# Fitting a minibinder to the ribonuclease P protein

How does a small helical protein hold on to a surface that is both oily and charged? On the ribonuclease P protein component from Chloroflexota, the site combines nonpolar side chains on a beta sheet with nearby arginines and lysines. Covering nonpolar groups is generally favorable, while taking water away from charges has a cost.

Target sequence: MQKRHRLRKSKDFAAARREGKSWADRMLVLVARRTDNECSRFGFSVSKRVGNAVVRNRIKRRLKEAARTEYLPRLSESWDLVVIARKDAANADYHRLNRSLRRLFRRAKIIDDRANRQTANSGAGSSVNVSPASSSPASSSPK

Starting binder, 63 residues in three helices: MSPAQIERARRLRRRALEEYKDQPEVRAPIKGLFAAALESGKAEDMANYIEFLESLLGLQDQQ

This is the structural model for those sequences.
């Protein structure tokens, strides 16, 4: 990943103070803030709980590669992003790490999902805003 | 937000800063998100910050 896309100094990370938000799943924590910079920047960290230096370096490399190849080209806005691997990432292969990262990026609205263009175009997406039933089923347990 | 919530966040923050003492890329958001939550004054923002710290420390599996 080119130097211009890496968060490298602690003062660069500190710039994320006011508008940063975080998302997490079992394996990863994502911290993200929108910026006015010309390009997005990534920081990667791996918890010491993940394993020894060999394991941590492997996980870090996989996350860097996913970010460089899958997500950096898809960013339409500039972001400062920190990705932190948690203990449960220790045994994850590339595809599991990539899937987790994609989920977090979607939840943070950093990328959009291209999947629904065909559904909208097929006319089946006449999303009729009809409440199928506004009544609650009356047969719930009374207590 | 309550003083008890802030006190809990401070305890977790101290633990997280020790855990990541050699990783400035994690220490920066630990500090910055705390400052943001304090500035906002909203209990929800401090709760989100506490969740962030719990995730870093591996405590989230209790719930």
């Amino acid at each position: 990943m080119q130097k211009r896309h890496r968060l490298r100094k602690s003062k660069d990370f500190a710039a994320a103070r006011r508008e940063g938000k975080s998302w997490a799943d079992r394996m990863l924590v994502l911290v993200a803030r929108r910026t006015d910079n010309e390009c997005s920047r990534f920081g990667f960290s791996v918890s010491k709980r993940v394993g020894n230096a060999v394991v941590r370096n492997r996980i870090k490399r996989r996350l860097k590669e996913a970010a460089r190849t899958e997500y950096l080209p898809r960013l339409s806005e500039s972001w400062d992003l920190v990705v932190i691997a948690r203990k449960d990432a220790a045994n994850a292969d590339y595809h599991r790490l990539n899937r987790s990262l994609r989920r977090l990026f979607r939840r943070a609205k950093i990328i959009d999902d291209r999947a629904n263009r065909q559904t909208a175009n097929s006319g089946a997406g006449s999303s009729v805003n009809v409440s199928p039933a506004s009544s609650s089923p009356a047969s719930s347990s009374p207590k | 937000m309550s003083p008890a919530q802030i006190e809990r966040a401070r305890r977790l923050r101290r633990r997280a800063l020790e855990e990541y003492k050699d990783q400035p890329e994690v220490r920066a958001p630990i500090k910055g998100l705390f400052a943001a939550a304090l500035e906002s004054g909203k209990a929800e923002d401090m709760a989100n910050y506490i969740e962030f710290l719990e995730s870093l420390l591996g405590l989230q599996d209790q719930q």

All structures and outcomes here are computed rather than measured, with each mutation judged by how a structure prediction rates the interface. Every step mutates one binder position in the incumbent, the best design so far.

## Step 1: E to T at position 19

What happens when a short, neutral side chain replaces this glutamate in helix 1?

Result: Predicted affinity falls. Binder E19 forms a salt bridge with target R49, which threonine cannot replace, and the variant has no reliable placement on the target.

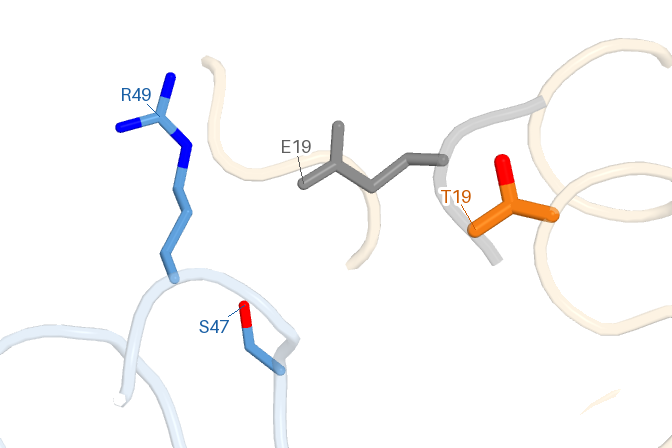
E to T at position 19, with the old side chain gray, the new one orange, and target S47 and R49 blue. Here and below, any dashes link polar atoms that lie close in one sampled model; some don't hold up in repeat predictions, and the text doesn't count them.

## Step 2: E to K at position 19

How does a positive charge fare there?

Result: The variant ranks worse. No dependable binding geometry emerges, plausibly because lysine turns attraction to target R49 into repulsion.

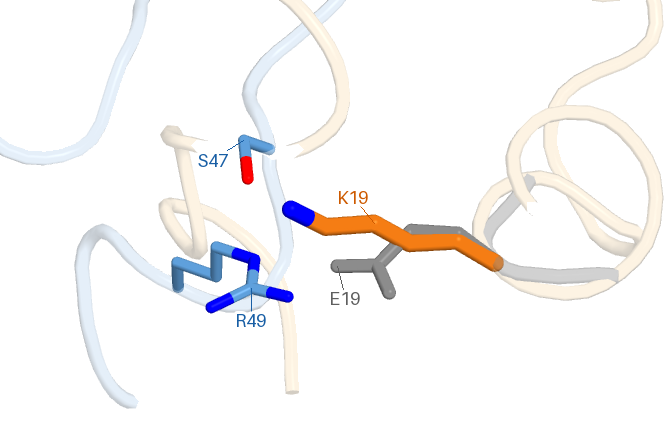
E to K at position 19, overlaid on the incumbent's pose, with target S47 and R49.

## Step 3: R to M at position 13

What if methionine replaces an arginine earlier in helix 1?

Result: The calculation disfavors it. Binder R13 has no consistent target partner, yet the variant's placement becomes uncertain. The contacts do not explain this.

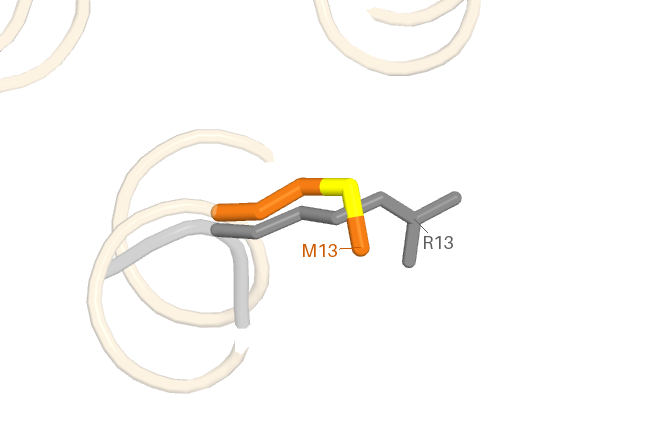
R to M at position 13, overlaid on the incumbent's pose, with no target residue near enough to draw.

## Step 4: E to D at position 25

Does a shorter acid suit helix 2?

Result: Predicted affinity is lower. Binder E25 only grazes target F44, S45 and V82, and with aspartate the complex is poorly defined. Keeping the charge while shortening its reach may make it harder to accommodate.

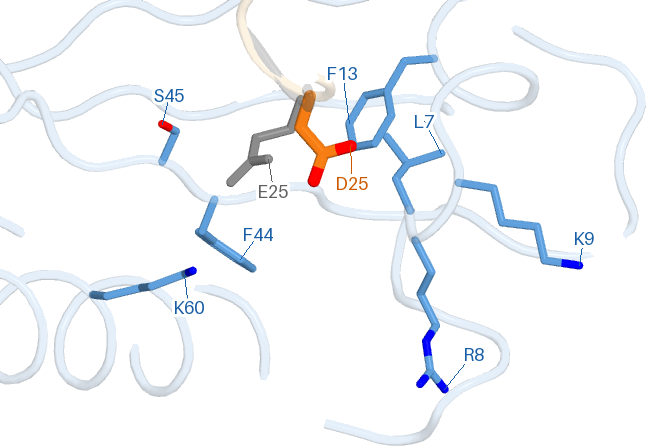
E to D at position 25, overlaid on the incumbent's pose, with target residues including L7, F13, F44 and S45.

## Step 5: Q to D at position 23

What does an acid do in the loop after helix 1?

Result: It is expected to hurt. Binder Q23 hydrogen-bonds to the backbone of target V46. Aspartate is shorter and lacks the amide donor, which may be why the variant does not dock convincingly.

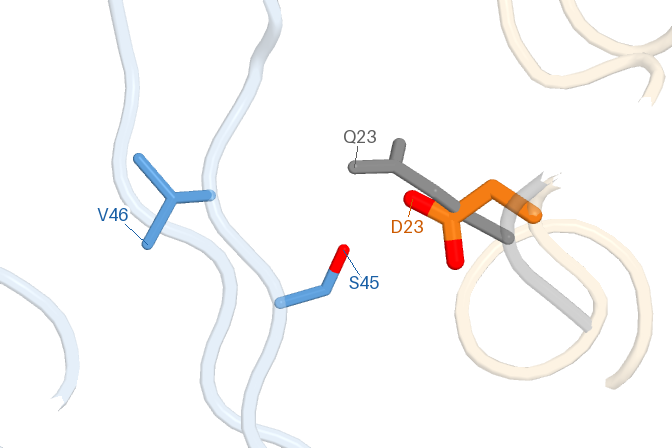
Q to D at position 23, overlaid on the incumbent's pose, with target S45 and V46.

## Step 6: F to M at position 52

How does a flexible chain compare with an aromatic ring in helix 3?

Result: Methionine ranks worse. Binder F52 rests against target S22, V29 and V31, and without it the placement is unreliable. A broad ring probably covers this sheet better.

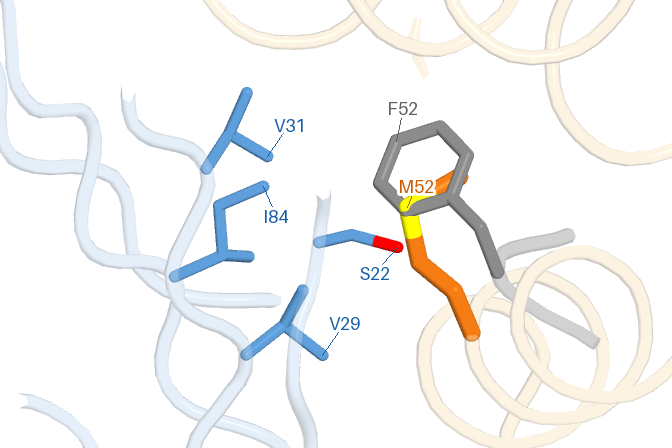
F to M at position 52, with target S22, V29, V31 and I84.

## Step 7: F to I at position 52

And a branched side chain?

Result: Predicted affinity falls here too. The binder again lacks a settled position, suggesting that the patch under its F52 needs size and shape as well as hydrophobicity.

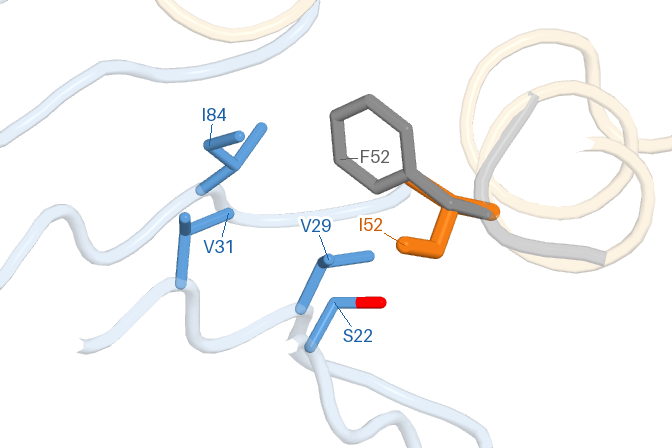
F to I at position 52, overlaid on the incumbent's pose, with target S22, V29, V31 and I84.

## Step 8: S to A at position 55

What follows from removing a hydroxyl in helix 3?

Result: Predicted affinity rises, and this variant becomes the incumbent. Both residues hydrogen-bond to target R86 through the backbone, so that contact does not explain the gain. Alanine's stronger preference for helices may contribute.

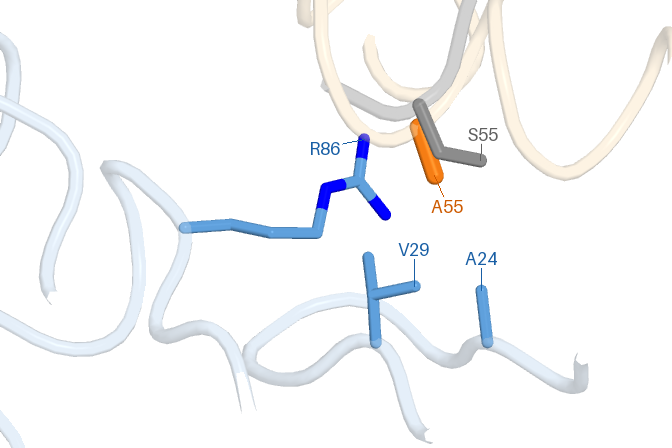
S to A at position 55, with target A24, V29 and R86.

## Step 9: L to A at position 57

What does alanine do two residues along?

Result: It is disfavored by the calculation. Binder L57 only brushes target R49, whereas A57 makes a backbone hydrogen bond to it. The added bond apparently does not offset losing leucine's side chain.

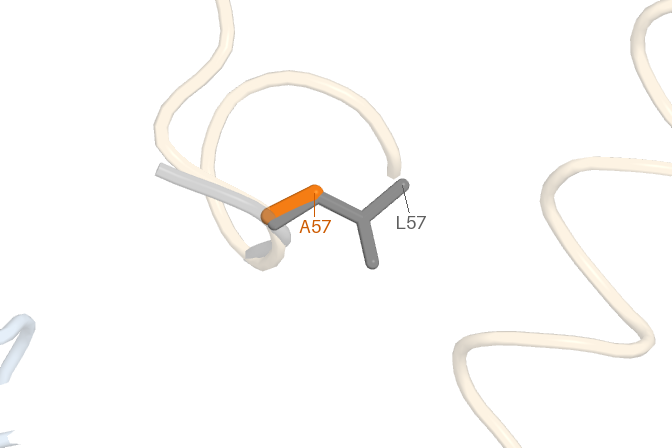
L to A at position 57, with no target residue near enough to draw.

## Step 10: Q to D at position 60

How does a negative charge fare in the binder's tail?

Result: Predicted affinity is far higher, and the mutation is carried forward. Binder Q60 hydrogen-bonds to target R86 in the starting design but has no lasting contact in the incumbent. D60 forms a salt bridge with that arginine, likely anchoring the tail more firmly than a neutral amide can.

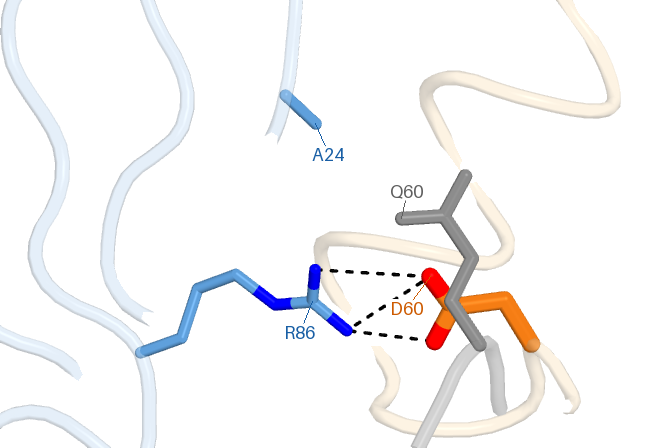
Q to D at position 60, with target A24 and R86.

## Step 11: L to W at position 57

What happens with a large ring late in helix 3?

Result: The variant ranks far worse. In the current incumbent, binder L57 makes a backbone hydrogen bond to target R49. With tryptophan no trustworthy arrangement appears, perhaps because its shape fits poorly.

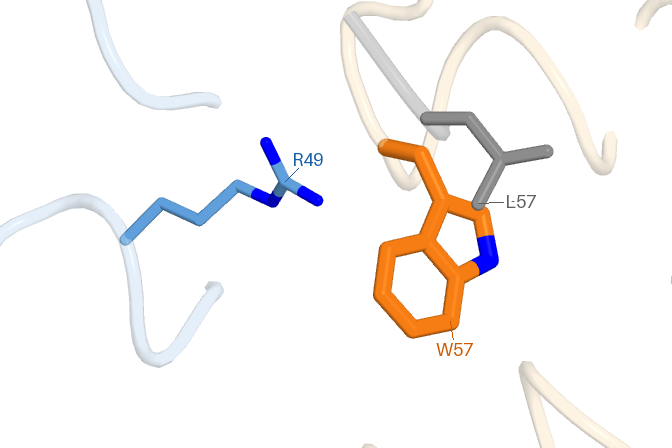
L to W at position 57, with target R49.

## Step 12: L to H at position 57

What about a smaller, polar ring?

Result: Predicted affinity falls sharply. The backbone bond to target R49 gives way to a glancing contact, the binder shifts, and its Q23 loses the bond to target V46. The disturbance seems to spread across the interface.

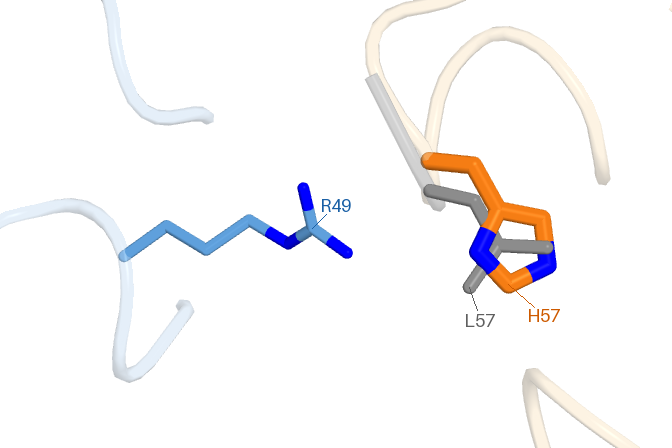
L to H at position 57, with target R49.

## Step 13: E to I at position 25

How does a hydrocarbon compare with this glutamate in helix 2?

Result: The calculation favors isoleucine, which joins the incumbent. Where binder E25 skims the surface, I25 nestles against target L7, G43 and V82. This nonpolar fit apparently outweighs two lost contacts, binder Y20 with target S47 and binder Q23 with the backbone of target V46.

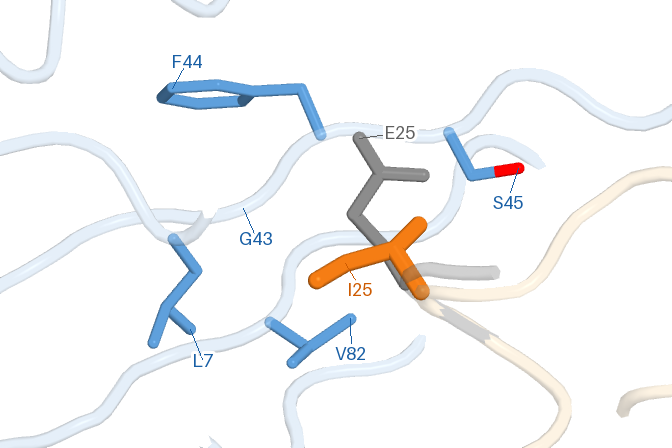
E to I at position 25, with target L7, G43, F44, S45 and V82.

## Step 14: E to K at position 19

How does this charge reversal fare in the updated incumbent?

Result: Predicted affinity is far lower. The salt bridge is replaced by two neighboring positive charges, binder K19 and target R49, which presumably repel. Binder L57 also loses its backbone bond to that arginine.

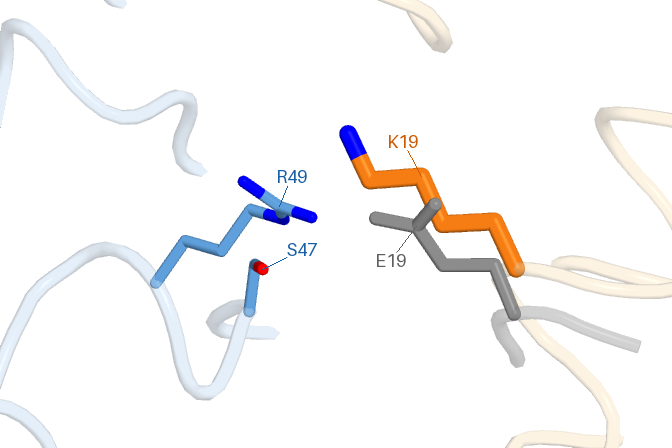
E to K at position 19, with target S47 and R49.

## Step 15: Q to L at position 23

Does a nonpolar residue suit the loop?

Result: It is expected to hurt greatly. Binder Q23 now hydrogen-bonds to target S45, and the leucine variant cannot be placed with confidence. Together with the aspartate result, this suggests a need for a neutral, polar side chain.

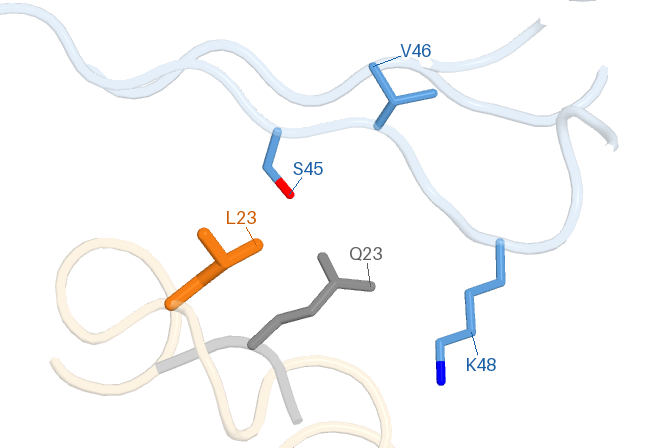
Q to L at position 23, with target S45, V46 and K48.

## Step 16: Y to N at position 20

What if a small amide replaces the tyrosine in helix 1?

Result: Asparagine ranks far worse. Binder Y20 lightly touches target S47 and I84, while N20 keeps no regular contact, and binder D22 loses its salt bridge with target K48. The ring may help position the adjoining loop.

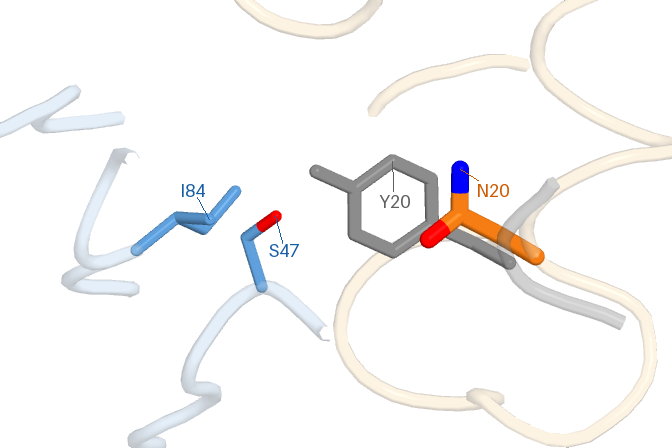
Y to N at position 20, with target S47 and I84.

## Step 17: A to K at position 55

How does a long, basic side chain compare with alanine?

Result: Predicted affinity falls steeply. Binder K55 keeps the backbone bond to target R86 and adds contact with target A24. Placing a positive charge near that arginine may cost more than the packing returns.

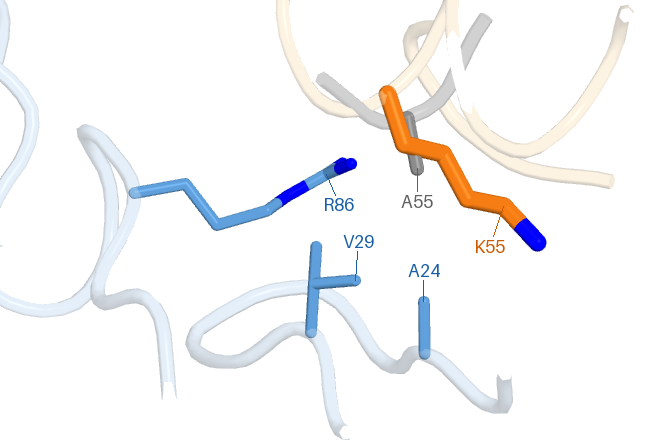
A to K at position 55, with target A24, V29 and R86.

## Step 18: L to K at position 57

What does lysine do in place of this leucine?

Result: The calculation strongly disfavors it. The backbone bond to target R49 survives, and binder I25 and D60 gain contacts with target R8 and K87, respectively. However, D60 loses its salt bridge with target R86, a likely source of the penalty.

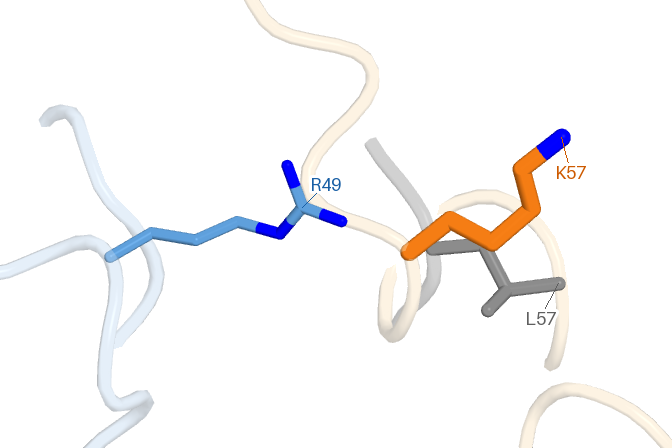
L to K at position 57, with target R49.

## The overall best design

The best design carries S to A at position 55, Q to D at position 60 and E to I at position 25. It ranks far better than the start, and its interface is predicted with confidence.

Final sequence: MSPAQIERARRLRRRALEEYKDQPIVRAPIKGLFAAALESGKAEDMANYIEFLEALLGLDDQQ

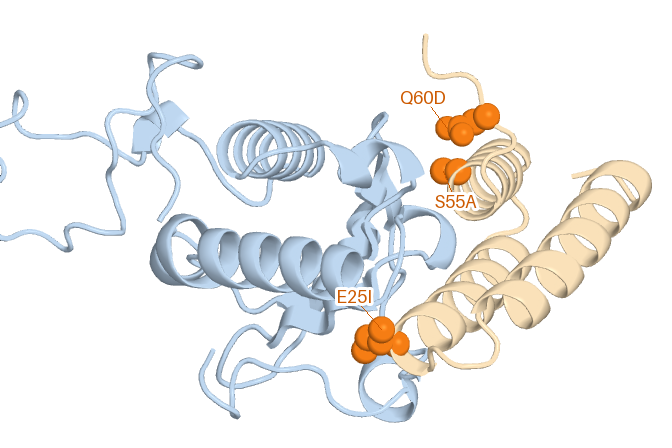
The final complex, with the target pale blue, the binder pale orange, and side chains that differ from the start as orange spheres.

## What does this target want from a binder?

Over the target's sheet, the predictions favor nonpolar side chains: isoleucine at binder position 25 against target L7, G43 and V82, and phenylalanine at 52 against target S22, V29 and V31. Binder V26, A28, P29, L33 and L56 extend the packing, though no step tests them.

Around that core, they favor acids facing basic residues, with binder E19, D22 and D60 meeting target R49, K48 and R86, respectively. They also prefer a hydrogen-bonding glutamine at binder position 23 and a small alanine at 55.

The predictions argue against lysine at binder positions 19, 55 and 57, all near target arginines. They also discourage treating sparse contact as permission to mutate: binder R13, Y20 and L57 show little or no side-chain contact with the target, yet every replacement tried lowers predicted affinity.